# Side chains at the interface of an antibody Fv and ribosomal protein bS20

The target was small ribosomal subunit protein bS20 from unclassified Elusimicrobiota.

Target sequence: MAKLKTGRHTGSLKQARKSKRQQKFNRNVKFNIRVAIKTLRKAVTDKNTEAIKKALSEAVSKIDKAAKHNIFHPNASNRKKSQMMRLASGASK

Starting Fv, with the heavy chain (HC) and light chain (LC) each numbered sequentially: VH: QVKLVESGGGVVQPGRSLRLSCEASGFLFYFYNMHWVRQAPGKGLEWVAVIKYGEDKKYYADSVKGRFTISRDNSKNTVFMQMDSLRAEDTAVYYCHRTLPYLPPDFDYWGQGTLVTVSS VL: DIQMTQSPSTLSASVGDRVTITCRASQSISSNLAWYQQKAGKAPKLLIYKASNLQSGVPSRFSGSGSETDFTLTISSLQPDDVATYYCQQYYSSRWTFGQGTKVEIK

Co-folded model of the target and the binder:
Amino acid sequence: MAKLKTGRHTGSLKQARKSKRQQKFNRNVKFNIRVAIKTLRKAVTDKNTEAIKKALSEAVSKIDKAAKHNIFHPNASNRKKSQMMRLASGASK
Amino acid sequence: QVKLVESGGGVVQPGRSLRLSCEASGFLFYFYNMHWVRQAPGKGLEWVAVIKYGEDKKYYADSVKGRFTISRDNSKNTVFMQMDSLRAEDTAVYYCHRTLPYLPPDFDYWGQGTLVTVSS
Amino acid sequence: DIQMTQSPSTLSASVGDRVTITCRASQSISSNLAWYQQKAGKAPKLLIYKASNLQSGVPSRFSGSGSETDFTLTISSLQPDDVATYYCQQYYSSRWTFGQGTKVEIK
Repeated sequence: MAKLKTGRHTGSLKQARKSKRQQKFNRNVKFNIRVAIKTLRKAVTDKNTEAIKKALSEAVSKIDKAAKHNIFHPNASNRKKSQMMRLASGASK
Repeated sequence: QVKLVESGGGVVQPGRSLRLSCEASGFLFYFYNMHWVRQAPGKGLEWVAVIKYGEDKKYYADSVKGRFTISRDNSKNTVFMQMDSLRAEDTAVYYCHRTLPYLPPDFDYWGQGTLVTVSS
Repeated sequence: DIQMTQSPSTLSASVGDRVTITCRASQSISSNLAWYQQKAGKAPKLLIYKASNLQSGVPSRFSGSGSETDFTLTISSLQPDDVATYYCQQYYSSRWTFGQGTKVEIK
């Protein structure tokens, strides 16, 4: 009786656990990007140039991490970095 | 308004040096890549050099590599080009140009240029 | 480096003619191409960016097309004010390169 239950799809359970861990990792990477962008927006609103430089560097680094882990397509990563650079520099769209 | 003003051109003999300056205003200079582009009289446009924002990475056209040095002073909103061992073929109007990193220069501004003449 | 080849080198046309200038890149540059107009004694003026986007203030008779390696600047109806030299430029690489230029003249 117990052996029949273990034959059900051990590979399927392992795949489900791996997929769940991957989803959690991706959500955390995306959350960290949102936090970094919020920090950048606050620094821009405060007109604090040194905070802007620091927050921009962090945002770019986290966006690059998302691209490295295939969470963002390289093109999407580039578009997001360009948006962050425009925000930091004060350039209009 | 965005403004780029080149200066430091003049008439010099071959083998001498000149230092070009480009003063920027109307934008947050620190965040921009800065380029030099030149145009010899009656000739086309030639890219010369770039200095990247925040990283001091510099790239040069092969025609000037080893003789020209690009630099920037973010506190003065100024990009420089030190031109050593000048040759007759370096005679040109020199323009500075900005671009926002991760974006093309598709909305950028050109300055008025500064003339460098290298002749005996 | 990415070489940019313009054609023709010189072009003579009548007022009202459709004028076409081509630019070929030695490798794919996606759509990272600009067109500039330069009149004698003046700095270059941006006409087209990203291969097909018309810069603000540029007359609608100018248009651009193409991608990857083959690009075209078109003037739908040539005007006397369009007498100038035209340059393409790739900005796919930070090591920019320009075409050799196309001088446009009125017959």

All structures here were predicted, and every statement about binding rests on their computed interfaces rather than on measurement.

## The heavy-chain loops around target M85

The first mutant carried HC F31Y in CDR-H1, where the phenylalanine lay against target I52, K53, L56, M85, A88 and S89. The mutation was expected to reduce affinity sharply, so the starting design remained the template, the best design so far and the parent of the next mutant. No reliable binding pose emerged. Tyrosine adds only a hydroxyl, which may have lacked room or a polar partner in this largely nonpolar patch.

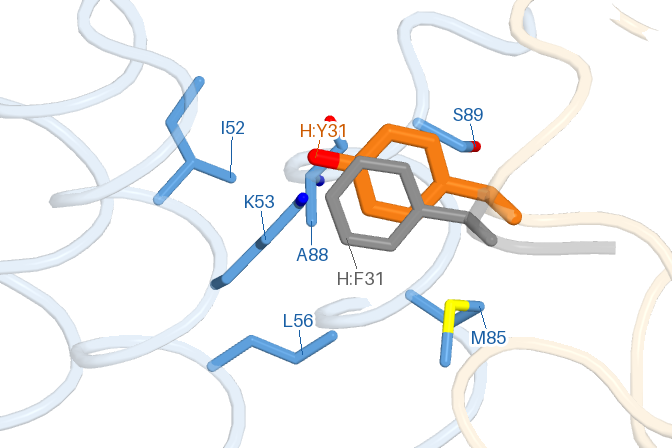
HC F31Y laid onto the template's pose, with the old side chain in gray, the new one in orange and target I52, K53, L56, M85, A88 and S89 in blue. In every panel, a dashed line is a polar contact in that particular model; only those that persist from model to model count as bonds in the text.

In CDR-H3, HC L100F and P101I together replaced two residues that touched target M85. A large loss of affinity was predicted, and the Fv could not be placed with confidence. The ring may have crowded the methionine, or losing proline may have loosened the loop.

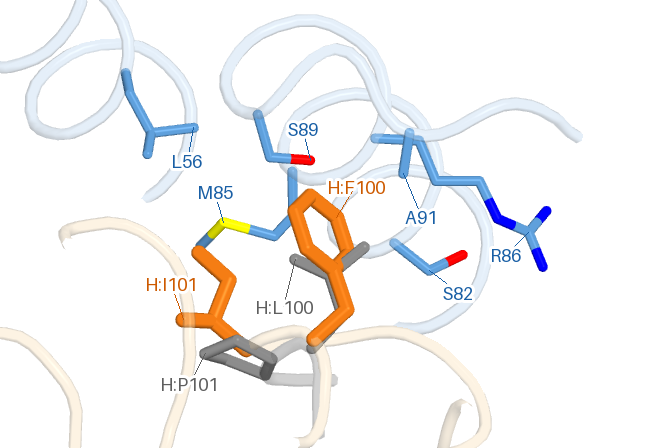
HC L100F and P101I laid onto the template's pose, near target residues including M85, R86 and S89.

The next mutant combined HC F31Y with HC L100W, altering the broad CDR-H1 contact and a leucine that also met target M85. This pair was expected to reduce affinity greatly, and it yielded no dependable pose. Since F31Y had done the same alone, little could be learned about the tryptophan.

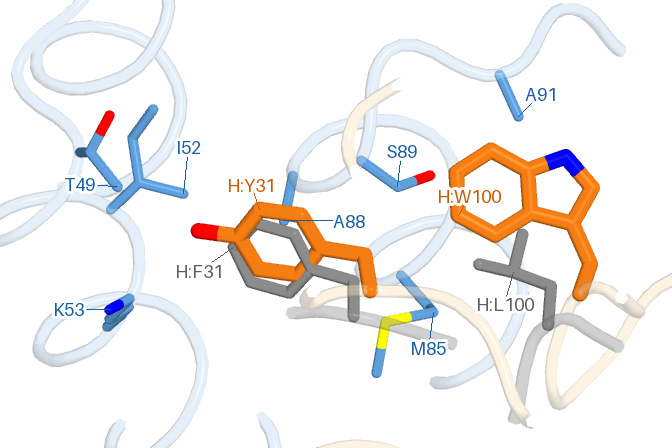
HC F31Y and L100W laid onto the template's pose, near target residues including I52, K53, M85 and S89.

HC Y53W changed a CDR-H2 tyrosine that rested on target M85. It was expected to enhance affinity, and the mutant became the template. Tryptophan kept the M85 contact and also reached target L56 and V60. Its larger ring system probably covered more of this hydrophobic helical surface, shielding it from water.

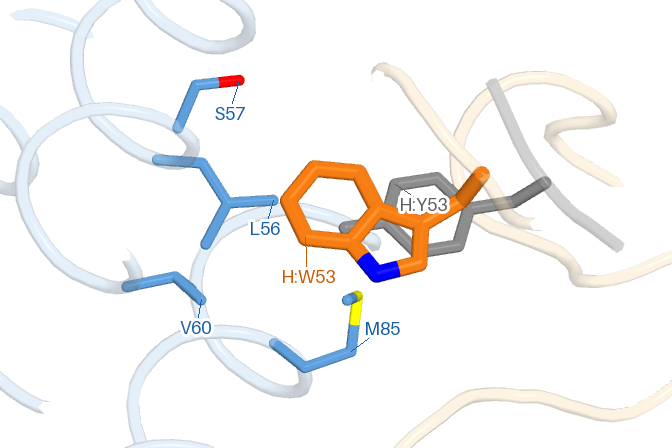
HC Y53W beside target L56, S57, V60 and M85.

## CDR-H1 and CDR-L2

HC N33H altered a CDR-H1 residue with no consistent contact to the target. Predicted affinity fell, and the asparagine was kept. Histidine made no lasting contact either, so the contacts did not explain the result.

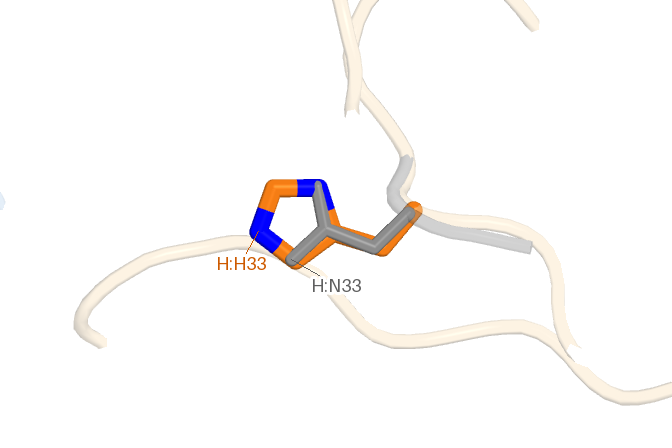
HC N33H, with no target residue near enough to be drawn.

HC F31S was then paired with LC Q55A in CDR-L2. The phenylalanine still covered its patch around target L56 and M85, whereas the glutamine had no regular target partner. Together the mutations were expected to enhance affinity, and both entered the template.

HC S31 only grazed target L56, M85 and S89, and LC A55 formed no stable contact. Nearby, HC Y30 gained a hydrogen bond to target S57, and HC W53 settled against that same serine. HC L28 shifted from target S89 to A88, while HC Y102 lost contact with target V60. Removing the bulky ring may have let its neighbors seat better, although neither mutation was tested alone.

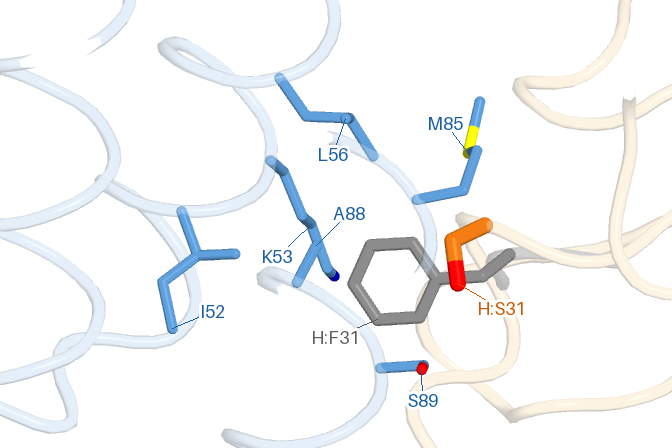
HC F31S with target I52, K53, L56, M85, A88 and S89.

## CDR-H2 and CDR-H3 against the target helices

HC W53L and L100G came next. The tryptophan spanned target L56, S57, V60 and M85, and the leucine touched M85. The expected effect was a steep reduction in affinity, with no trustworthy pose. Both mutations removed nonpolar surface around the methionine, and glycine may also have made CDR-H3 too flexible.

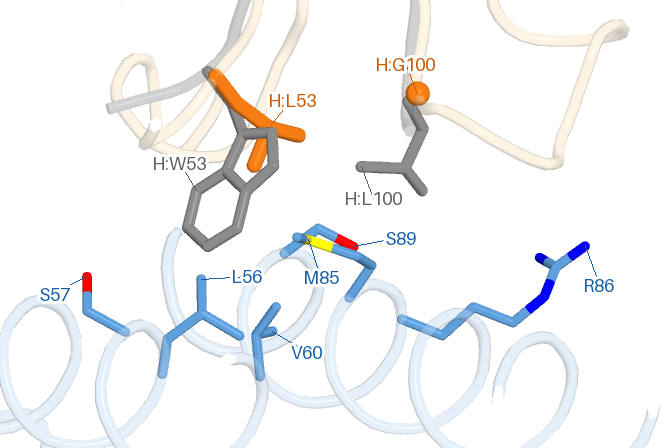
HC W53L and L100G laid onto the template's pose, near target residues including L56, V60 and M85.

Another mutant joined HC F27H, at a CDR-H1 residue that just brushed target S92, to HC Y102L, at a CDR-H3 ring lying across target K81, S82 and M85. Modelled affinity dropped far below that of the template, and the binding mode became uncertain. The tyrosine's wider contacts made its loss the likelier cause, but this mutant could not separate the two effects.

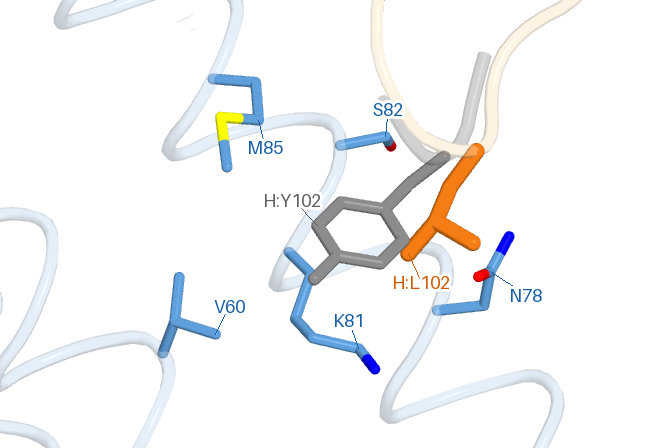
HC Y102L laid onto the template's pose, with target V60, N78, K81, S82 and M85.

HC Y102V and L103K replaced that same tyrosine and the adjacent leucine, which sat against target S82 and R86. They were expected to reduce affinity severely. No convincing complex was predicted. Valine probably could not span the surface that the ring had covered, and lysine may have been repelled by target K81 and R86.

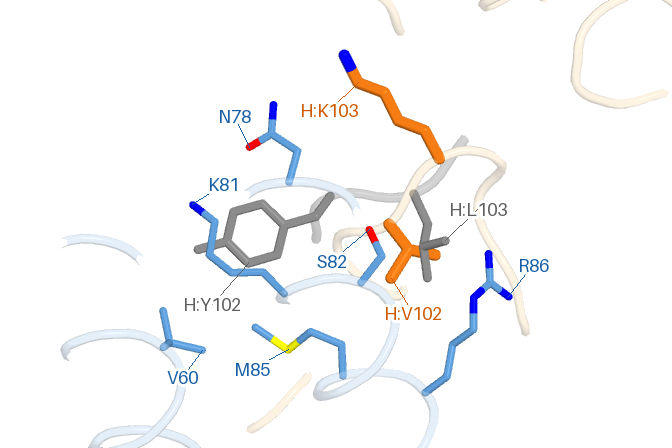
HC Y102V and L103K near target residues including K81, S82, M85 and R86.

HC W53Y restored the starting residue where tryptophan contacted target L56, S57, V60 and M85. The reversion was expected to weaken affinity greatly, and it left the pose unresolved. Tyrosine had supported a pose in the starting design, when HC F31 also covered target L56 and M85. With serine at HC position 31, the interface may have come to depend more on the tryptophan.

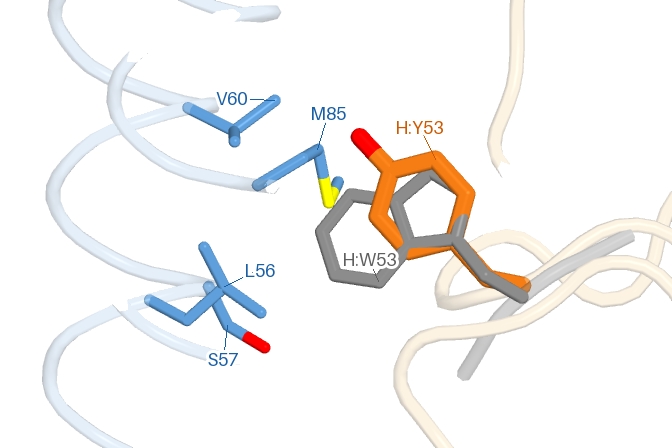
HC W53Y laid onto the template's pose, with target L56, S57, V60 and M85.

HC L103N put an amide in place of the leucine touching target S82 and R86. An enhancement in affinity was predicted, and the mutation was carried into the template. Asparagine stayed against S82 and formed hydrogen bonds to both target residues, while HC Y102 gained a backbone hydrogen bond to target S82. The two side chains are similar in size, so the likely advantage was that a polar patch now had a polar partner.

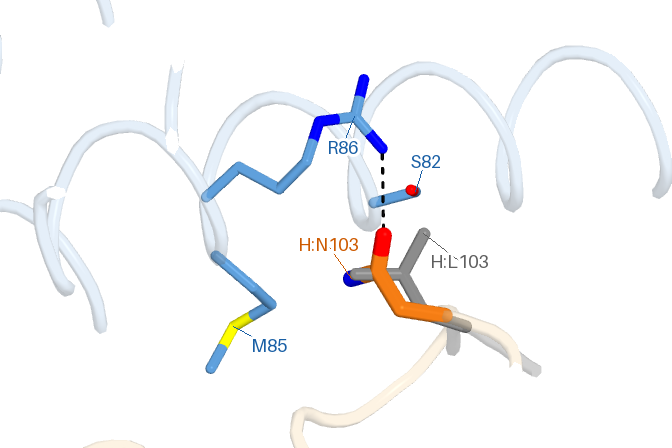
HC L103N beside target S82, M85 and R86.

## HC Y30 and the middle of CDR-H3

HC Y30K replaced a CDR-H1 tyrosine that leaned on target K53 and hydrogen-bonded to target S57. This mutation was expected to reduce affinity substantially. The Fv adopted a different pose, in which the lysine had no persistent target contact. Losing the tyrosine's interactions and placing a positive charge near target K53 probably both contributed.

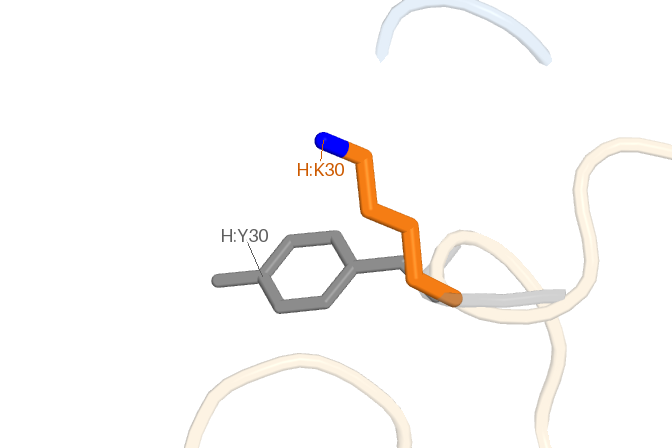
HC Y30K, with the template laid onto the new pose and no target residue near enough to be drawn.

HC Y102L was next tested alone. The tyrosine now had its backbone hydrogen bond to target S82 as well as its contacts with K81, S82 and M85. Computed affinity fell steeply, and no pose could be assigned with confidence. In this template the mutation therefore did harm without HC F27H, suggesting that a branched aliphatic side chain could not stand in for the flat ring.

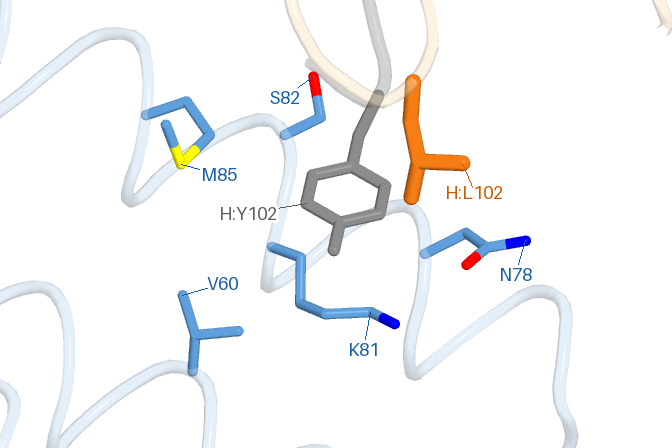
HC Y102L laid onto the template's pose, beside target V60, N78, K81, S82 and M85.

HC Y30E introduced a negative charge where tyrosine met target K53 and S57. It was expected to reduce affinity, though less than lysine at that position. Glutamate stayed against target K53 and formed a salt bridge with it, but the hydrogen bond to S57 disappeared. So did the contacts of HC L28 with target A88 and HC W53 with target S57. The charge pair apparently did not repay those losses.

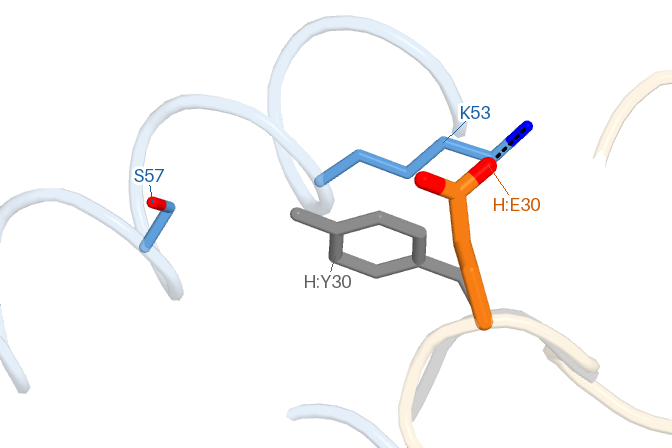
HC Y30E with target K53 and S57.

HC P101F exchanged the proline resting on target M85 for an aromatic residue. The prediction was for much lower affinity, without a reliable pose. Both isoleucine, in the earlier double mutant, and phenylalanine add bulk and release proline's constraint on the backbone, so either crowding or a change in loop shape could have been responsible.

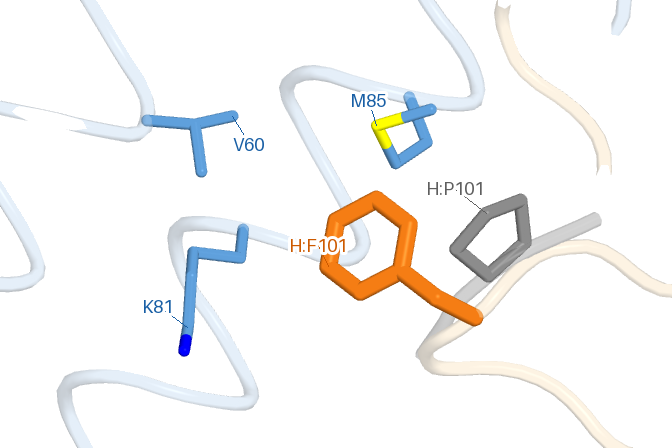
HC P101F laid onto the template's pose, with target V60, K81 and M85.

## The interface as a whole

The best design overall carried HC F31S, Y53W and L103N together with LC Q55A. Its interface was predicted with confidence, and the combined mutations were expected to enhance affinity greatly over the starting Fv.

Final sequence: VH: QVKLVESGGGVVQPGRSLRLSCEASGFLFYSYNMHWVRQAPGKGLEWVAVIKWGEDKKYYADSVKGRFTISRDNSKNTVFMQMDSLRAEDTAVYYCHRTLPYNPPDFDYWGQGTLVTVSS VL: DIQMTQSPSTLSASVGDRVTITCRASQSISSNLAWYQQKAGKAPKLLIYKASNLASGVPSRFSGSGSETDFTLTISSLQPDDVATYYCQQYYSSRWTFGQGTKVEIK

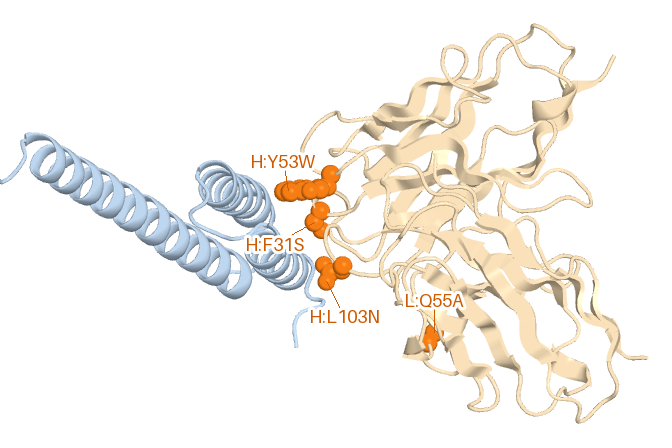
The whole final complex, with the target in pale blue, the Fv in pale orange and side chains that differ from the start as orange spheres.

The predictions favored a binder that surrounded target M85 with nonpolar surface from HC W53, L100, P101 and Y102. Tryptophan at HC 53 extended this cover to target L56, S57 and V60, while tyrosine at HC 102 reached target K81 and S82. In the final complex HC L100 also met target R86 and S89, and HC L28 and Y32 touched target A88 and S89, respectively.

Around that core, the predictions preferred neutral hydrogen-bonding side chains: tyrosine at HC 30 for target S57, and asparagine at HC 103 for target S82 and R86. A small serine at HC 31 was favored in the company of HC W53 and LC A55.

They argued against shrinking HC W53 or Y102, replacing HC P101, or putting tyrosine at HC 31 or histidine at HC 33. Either charge at HC 30 was disfavored, especially a positive one beside target K53. Replacements of HC F27 and L100, and lysine at HC 103, appeared only in double mutants with much lower predicted affinity, so the case against each was less certain.